The target is a peptidase M23 domain-containing protein from Halomonas.

Target sequence: MLIQAREGMPVKAVHAGRVVFADWMRGFGNLLILDHGDQVMTLHAHLQQFHVEVGQAVSGGDTIGTVGTSGGHESSALYFEVRRNGDPIDPQAWIARR

Starting binder sequence: DYHFVNSLFKLAKLFSPSKQKEVKKIVKKYKKEIEKKGKFTKKELKKILNDFLKDIKKLFKKLGIKDFKAYENLFKIIFDLSQ

The two are predicted to dock like this:
């Protein structure tokens, strides 16, 4: 899911979790992955900066990074994805269960 | 190919220093295999992933790590994204 936002805007964790990946990846730029338990992970791509480190625990609402254009996008946006058991799922369905 | 392997090295940071050493040994084995052949079909890369996951599972049993499924999911995500 691609969310339009201005470069530098805060990206916040949608749920408590732990940082399991925070590095550059071709096609995604700066990629951040959170493990939320129950086989669920969230992906945050094209970030400008990371504000957290691998292994760090976060609470819902914590700032984990900033929106950017990393990885070859023409305009700033957040790429957001939810994965269950490693497979993409509808982010709205998972977020709405709160 | 090399992007997938490099991403696997970065994932080793999830582990304590002693466990990082063991994970990195396994990753280095598959890096050498990839460097030796140079080019791979998607099917061949998927086989390498499956073999890698077998080795990681054995290591997790040896080390008493119970969260293998979460790490398996993460490795599969990284594989998918590197394609």
């Amino acid at each position: 899911m691609l969310i339009q936002a201005r470069e530098g805007m805060p990206v916040k964790a949608v749920h408590a979790g732990r940082v399991v990946f925070a590095d550059w990846m071709r096609g995604f730029g700066n990629l951040l992955i959170l493990d939320h338990g129950d086989q669920v992970m969230t992906l945050h791509a094209h970030l400008q900066q990371f504000h957290v480190e691998v292994g760090q625990a976060v609470s819902g609402g914590d700032t984990i990074g900033t929106v950017g254009t990393s990885g070859g996008h023409e305009s700033s946006a957040l790429y957001f994805e939810v994965r269950r058991n490693g497979d993409p799922i509808d982010p709205q369905a998972w977020i709405a269960r709160r | 190919d090399y992007h997938f392997v490099n991403s696997l090295f970065k994932l080793a940071k999830l582990f304590s220093p002693s466990k990082q050493k063991e994970v990195k040994k396994i990753v280095k084995k598959y890096k050498k295999e990839i460097e030796k052949k140079g080019k791979f079909t998607k099917k061949e890369l998927k086989k390498i992933l499956n073999d890698f996951l077998k080795d990681i599972k054995k290591l997790f049993k040896k080390l008493g790590i119970k969260d293998f499924k979460a790490y398996e999911n993460l490795f599969k995500i990284i594989f998918d994204l590197s394609q």

Nothing here was measured in the laboratory: all structures and effects on binding are a model's predictions.

What happens when L74W puts tryptophan into the binder's fourth helix?

Prediction: The variant is predicted to bind much worse than its parent, the starting design. Leu74 rests against the target's Val20, Ile33 and Met41, whereas with Trp74 the binder cannot be placed reliably. The indole is probably too bulky for this hydrophobic patch.

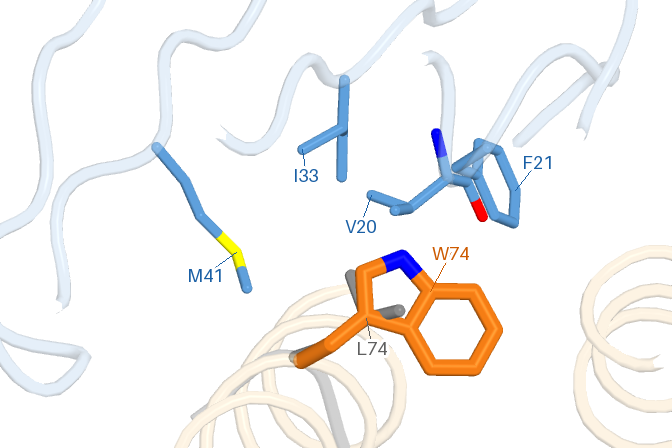
L74W, with the old side chain in gray, the new in orange, and target residues Val20, Phe21, Ile33 and Met41 in blue. The close-ups each come from a single predicted structure, whose polar contacts are dashed; the text counts only contacts that most of the models share.

How does S82Q, near the end of helix 4, affect binding?

Prediction: Predicted binding is essentially unchanged, and the parent stays. Ser82 only grazes the target's Met25. The longer glutamine lies against it and hydrogen-bonds to the backbone of neighboring Arg26, but these added contacts bring no evident benefit.

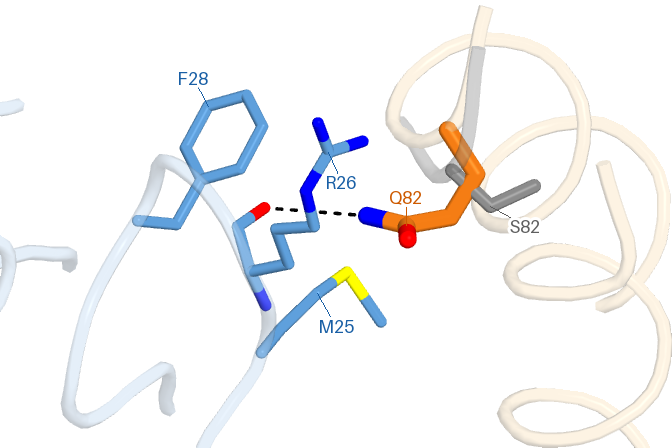
S82Q beside the target's Met25, Arg26 and Phe28.

What does H3Y do in the binder's N-terminal loop?

Prediction: Predicted affinity stays about the same, so the edit is set aside. Histidine and tyrosine both lean on the target's Arg26, one ring apparently standing in for the other.

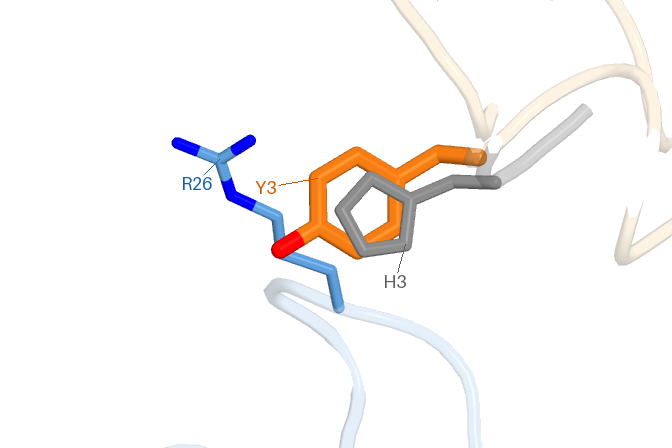
H3Y next to the target's Arg26.

What follows from combining K69T, I77Q and D80W in helix 4?

Prediction: This variant is predicted to bind about as well as the parent, which is retained. Thr69 gives up contact with target Gln39, and Trp80 loses the salt bridge to target Arg83. Gln77 trades hydrophobic packing for hydrogen bonds to the target's Arg83 and Gly86 backbone. The binder shifts, bringing its Phe4 onto target Phe21 and Met25, so gains may offset losses.

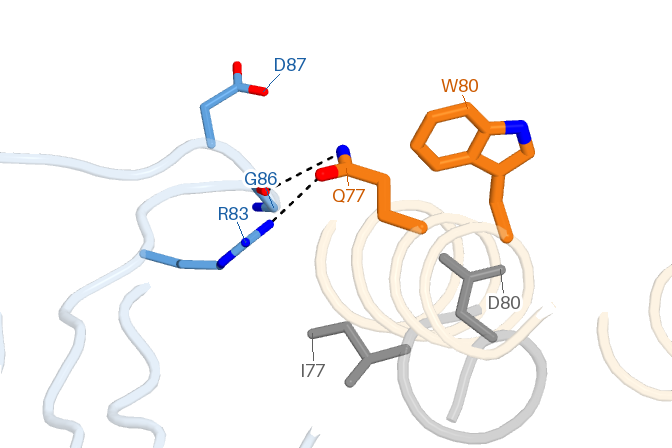
I77Q and D80W near target Arg83, Gly86 and Asp87, with the old binder overlaid on the new pose.

How does H3Y fare together with another loop edit, F15Y?

Prediction: The pair is predicted to improve binding, and this variant becomes the parent. Phe15 has no lasting contact, but Tyr15 touches target Val20 and hydrogen-bonds to target Asp35, as its added hydroxyl allows. Tyr3 now spans the target's Trp24, Met25 and Arg26, bonding to the Arg26 backbone. Since H3Y alone is neutral, F15Y appears to make the difference, perhaps in cooperation with Tyr3.

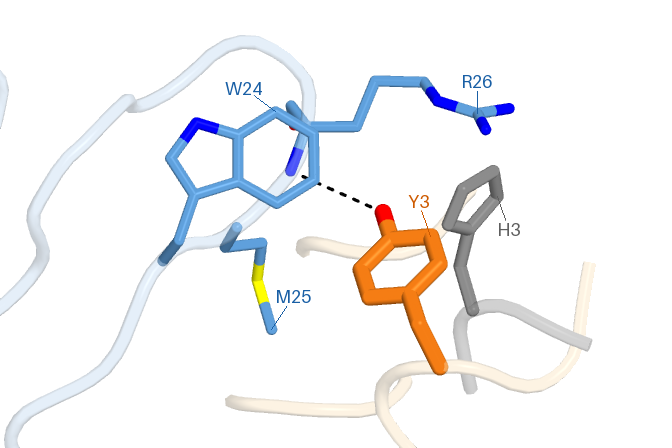
H3Y alongside the target's Trp24, Met25 and Arg26.

What comes of the hydrophobic swaps L14F in helix 1 and I78V and L81F in helix 4?

Prediction: Predicted binding is weaker, and the edits are dropped. Phe14 keeps target Arg18 but loses Val20, while Val78 adds target Met25 to Phe21. Phe81 leaves Met25 and reaches the target's Leu31, Leu43, Tyr79 and Glu81. Binder residues Tyr3 and Tyr15 also lose contacts, suggesting that the reshaped surface fits less well overall.

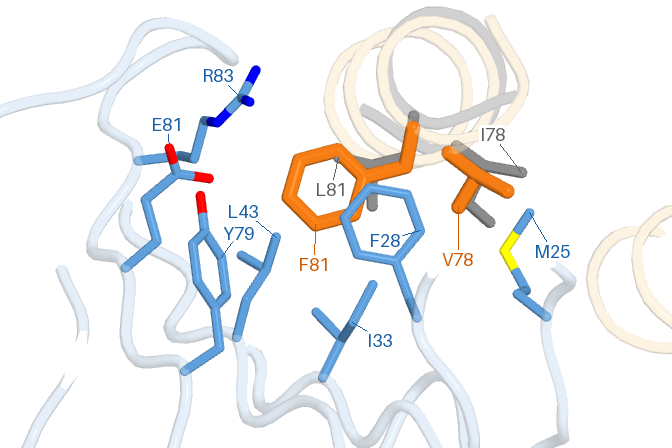
L81F and I78V among target residues including Met25, Phe28, Leu43 and Tyr79.

What is the effect of I65A, in the loop before helix 4?

Prediction: There is no real change in predicted binding, and the parent stands. Neither isoleucine nor alanine steadily touches the target, which may be why trimming this side chain is tolerated.

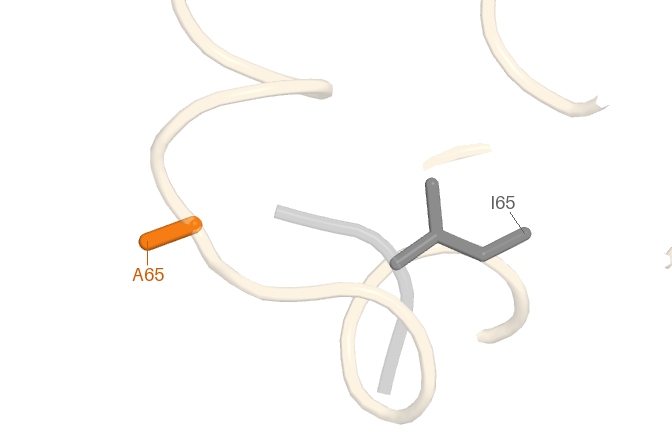
I65A, with the old binder overlaid on the new pose and no target residue close enough to show.

Where do the N-terminal edit D1N and L81F leave the binder?

Prediction: Predicted affinity decreases, so neither is kept. Neutral Asn1 loses the salt bridge that Asp1 makes with target Arg26. Phe81 retains the target's Met25 and Phe28 and adds Leu31 and Leu43. Either the missing charge or the larger ring could be responsible.

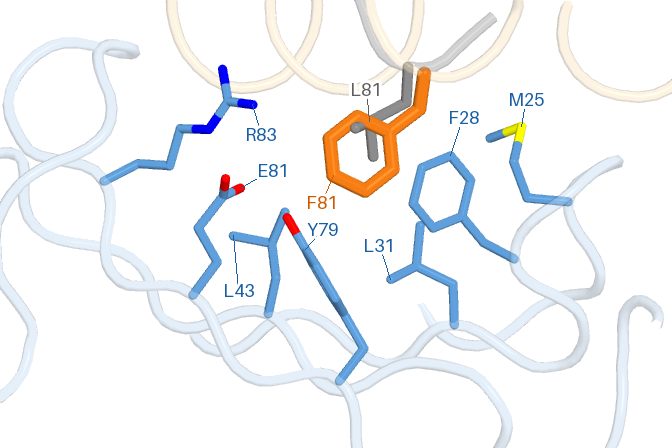
L81F with nearby target residues including Met25, Phe28, Leu31 and Leu43.

What if the N-terminal loop takes both D1F and Y3L?

Prediction: These edits are predicted to impair binding and are discarded. Phe1 cannot pair with the charge of target Arg26. Leu3 reaches only target Trp24, giving up tyrosine's wider packing and backbone hydrogen bond. Together they seem to loosen the loop's hold.

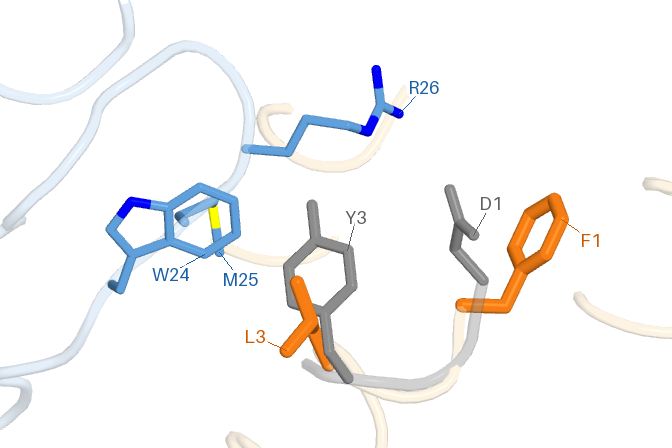
Y3L and D1F near the target's Trp24, Met25 and Arg26.

How does the binder respond to I56F in helix 3 with A70M and S82Q in helix 4?

Prediction: It is predicted to bind better, and all three edits pass into the new parent. Where Ala70 merely brushes the target, the long, flexible Met70 settles against its Val20, Asp35 and Met41. Phe56 and Gln82 make no steady contact, so Met70 is the likeliest contributor, though it is not tested alone. Elsewhere, binder Ser7 gains a hydrogen bond to the target's Val20 backbone, while binder Tyr15 loses its contacts.

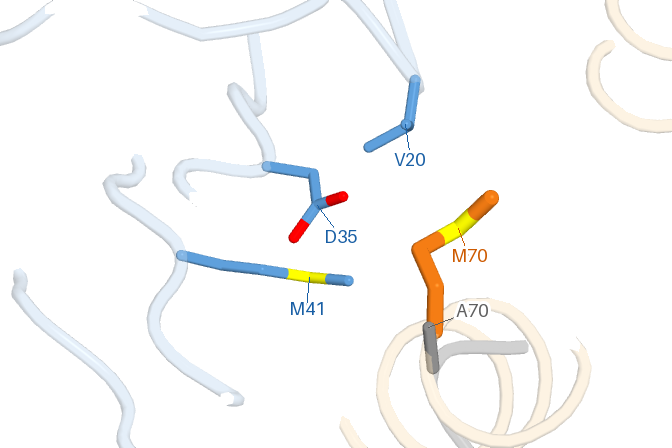
A70M beside the target's Val20, Asp35 and Met41.

What do the adjacent helix 4 edits N73D and L74I bring?

Prediction: Predicted binding is much weaker, and the parent is kept. Asp73 lacks asparagine's hydrogen bond to target Gln39, and Ile74 touches target Met41 in place of Ile33. The new charge may be poorly accommodated, or isoleucine's branching near the backbone may suit the helix and patch less well.

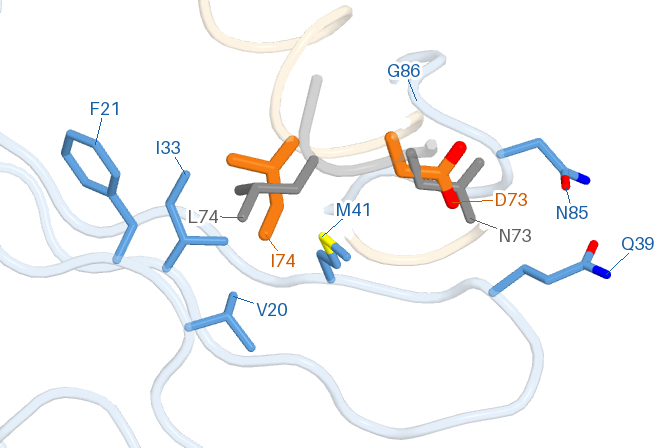
N73D and L74I with target residues including Val20, Ile33, Gln39, Met41 and Asn85.

What results from N6E in helix 1, together with M70Q and D80H?

Prediction: Predicted affinity decreases sharply, and the variant is dropped. Glu6 loses a faint contact with target Asp23, and His80 forfeits the salt bridge to target Arg83. Gln70 hydrogen-bonds to target Asp35 but leaves Val20. That new bond apparently cannot make up for the combined losses.

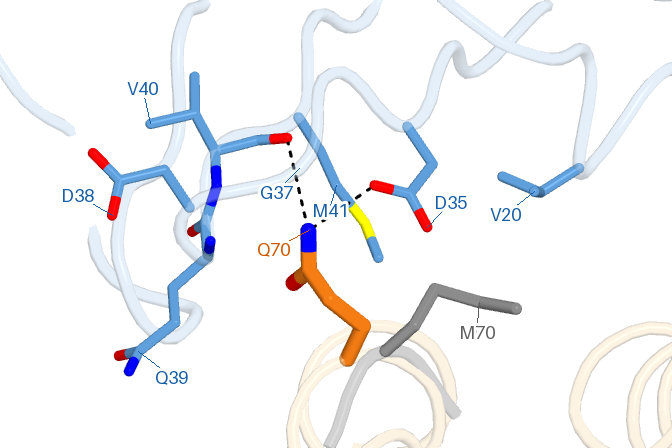
M70Q among target residues including Val20, Asp35, Gln39 and Met41.

How do two glutamines in helix 1, S7Q and K10Q, perform?

Prediction: The variant is predicted to bind worse and is not retained. Gln7 preserves the bond to the target's Val20 backbone and adds contact with its Phe21, but Gln10 lets go of target Val54. Losing lysine's long nonpolar stem may matter, as may contacts lost by binder Tyr3 and Leu14.

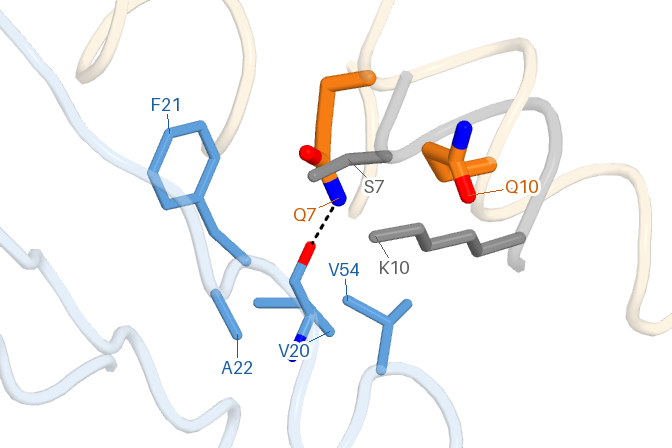
S7Q and K10Q near the target's Val20, Phe21, Ala22 and Val54.

What happens with M70R, N73Y and D80L along helix 4?

Prediction: They are predicted to impair binding greatly, so the parent stays. Arg70 forms a salt bridge with target Asp35, but abandons Val20 and Met41 and sits near the target's positively charged Arg18. Tyr73 hydrogen-bonds to target Asn85 instead of Gln39, and Leu80 cannot pair with target Arg83. The binder also shifts, making the cost hard to assign.

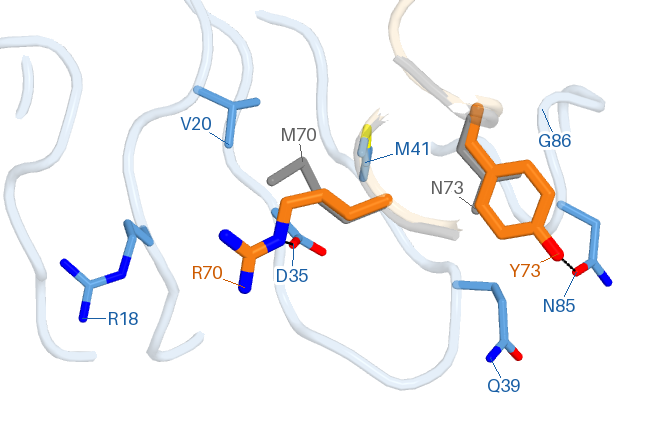
N73Y and M70R with target residues including Arg18, Asp35, Gln39 and Asn85.

What does reversing a charge in helix 1 with K13E do?

Prediction: Predicted affinity increases, making this variant the parent. Neither Lys13 nor Glu13 steadily touches the target. Binder Phe4 replaces Tyr3 against target Phe21, and Tyr3 loses other contacts too. The contacts do not explain the gain, though an indirect electrostatic effect is possible.

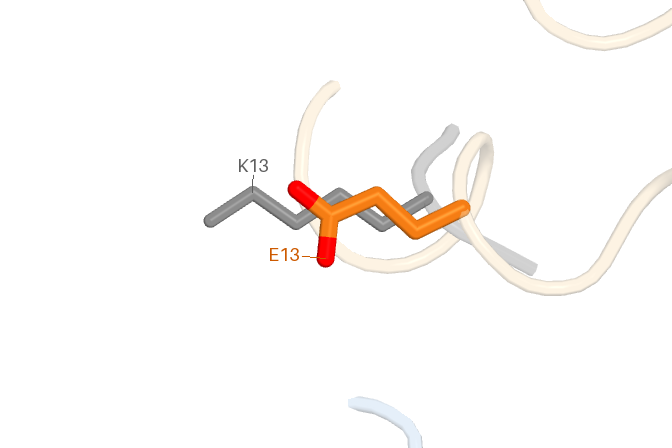
K13E, with no target residue near enough to be drawn.

How does D1Q fare when paired with K24V in helix 2?

Prediction: The variant is predicted to bind far worse and is set aside. In this parent, Asp1 lies against target Asp23 despite their like charges, whereas Gln1 makes no lasting contact. Binder position 24 stays off the interface. The binder's Phe4, Lys10 and Leu11 each lose hydrophobic contacts, hinting at a wider disturbance.

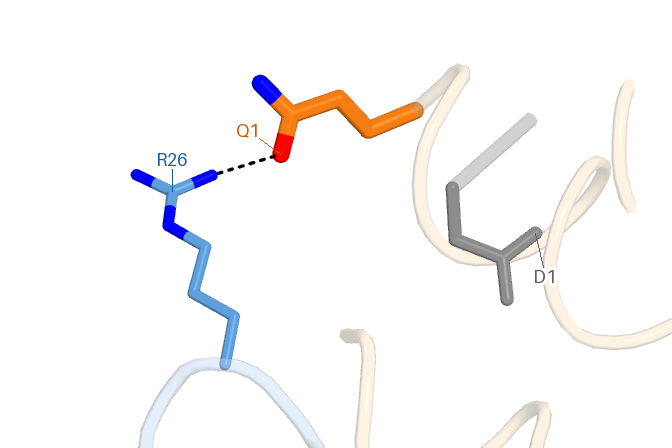
D1Q and the target's Arg26, with the old binder overlaid on the new pose.

What is the outcome of L11E in helix 1 with M70F and L81F?

Prediction: Predicted binding is far weaker, and none of the edits is kept. In the parent, Leu11 covers target Val20 and Val54, while Met70 and Leu81 lie on largely nonpolar surface. The variant has no reliable bound arrangement. Placing a charge against valines is plausibly costly, and the rigid rings may add crowding.

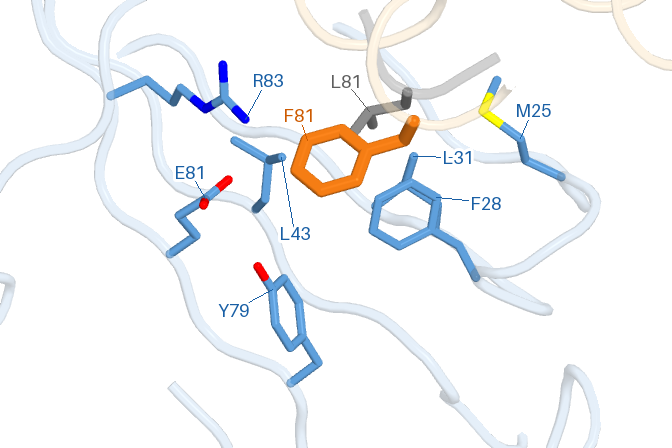
L81F amid target residues including Met25, Phe28 and Leu43.

What about F4L in the N-terminal loop, combined with L14N and L74E?

Prediction: Together they are predicted to impair binding severely, leaving the parent in place. Leu4 loses target Phe21, and Asn14 moves from target Arg18 to Val54. Glu74 loses target Ile33 and remains against Val20 and Met41, where its carboxylate probably sheds water without adequate compensation.

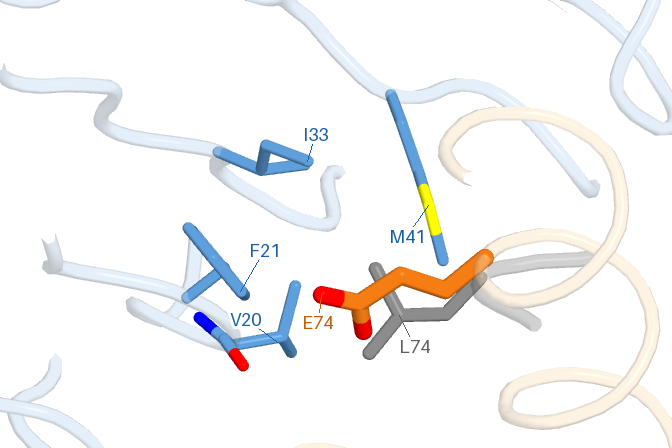
L74E beside the target's Val20, Phe21, Ile33 and Met41.

What does D1Q do on its own?

Prediction: Predicted affinity decreases steeply, so Asp1 stays. Gln1 loses contact with target Asp23, binder Leu14 leaves target Arg18, and binder Ser7 gains target Phe21. D1Q could thus account for the earlier loss alongside K24V. The contacts do not explain so large an effect, since separating like charges would ordinarily help.

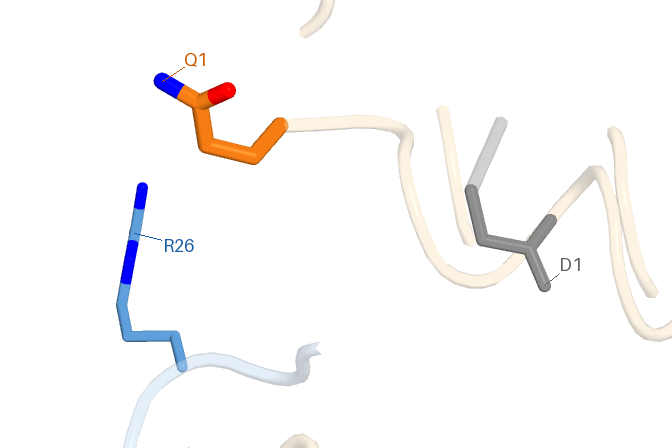
D1Q alone near target Arg26, with the old binder superimposed on the new pose.

The best design overall carries H3Y, K13E, F15Y, I56F, A70M and S82Q. It is predicted to bind much better than the starting design, with a confidently modelled interface.

Final binder sequence: DYYFVNSLFKLAELYSPSKQKEVKKIVKKYKKEIEKKGKFTKKELKKILNDFLKDFKKLFKKLGIKDFKMYENLFKIIFDLQQ

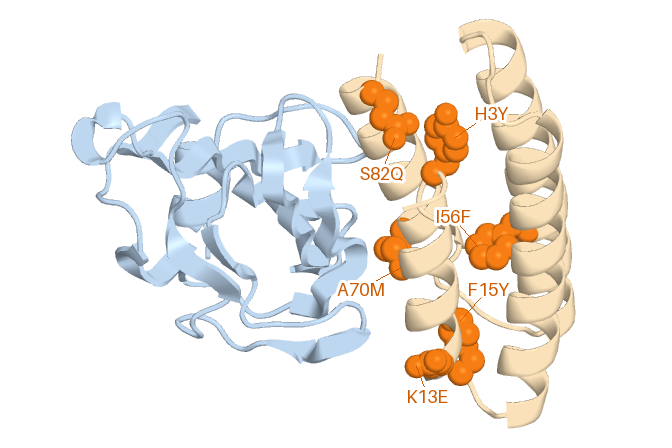
The final complex, with the target in pale blue, the binder in pale orange and side chains that differ from the start as orange spheres.

The predictions favor a binder whose helix 4 lays nonaromatic, hydrophobic side chains across the target's strands: Met70 and Leu74 around target Val20 and Met41, and Ile77, Ile78 and Leu81 across target Phe21, Met25, Phe28 and Leu43. Binder Phe4, Lys10, Leu11 and Leu14 extend the packing. Polar partners complete it, with Asn73 bonding to target Gln39 and Asp80 pairing with target Arg83, although one variant replaces both Ile77 and Asp80 at no net cost. The predictions also favor Asp1 and Glu13 in the binder, for reasons the contacts leave unclear.

They disfavor tryptophan at binder position 74 and glutamine at position 1. With less certainty, because the edits come in groups, they also disfavor charges at positions 11, 73 and 74, polar replacements for Met70, and phenylalanine at position 81, even where it touches more of the target.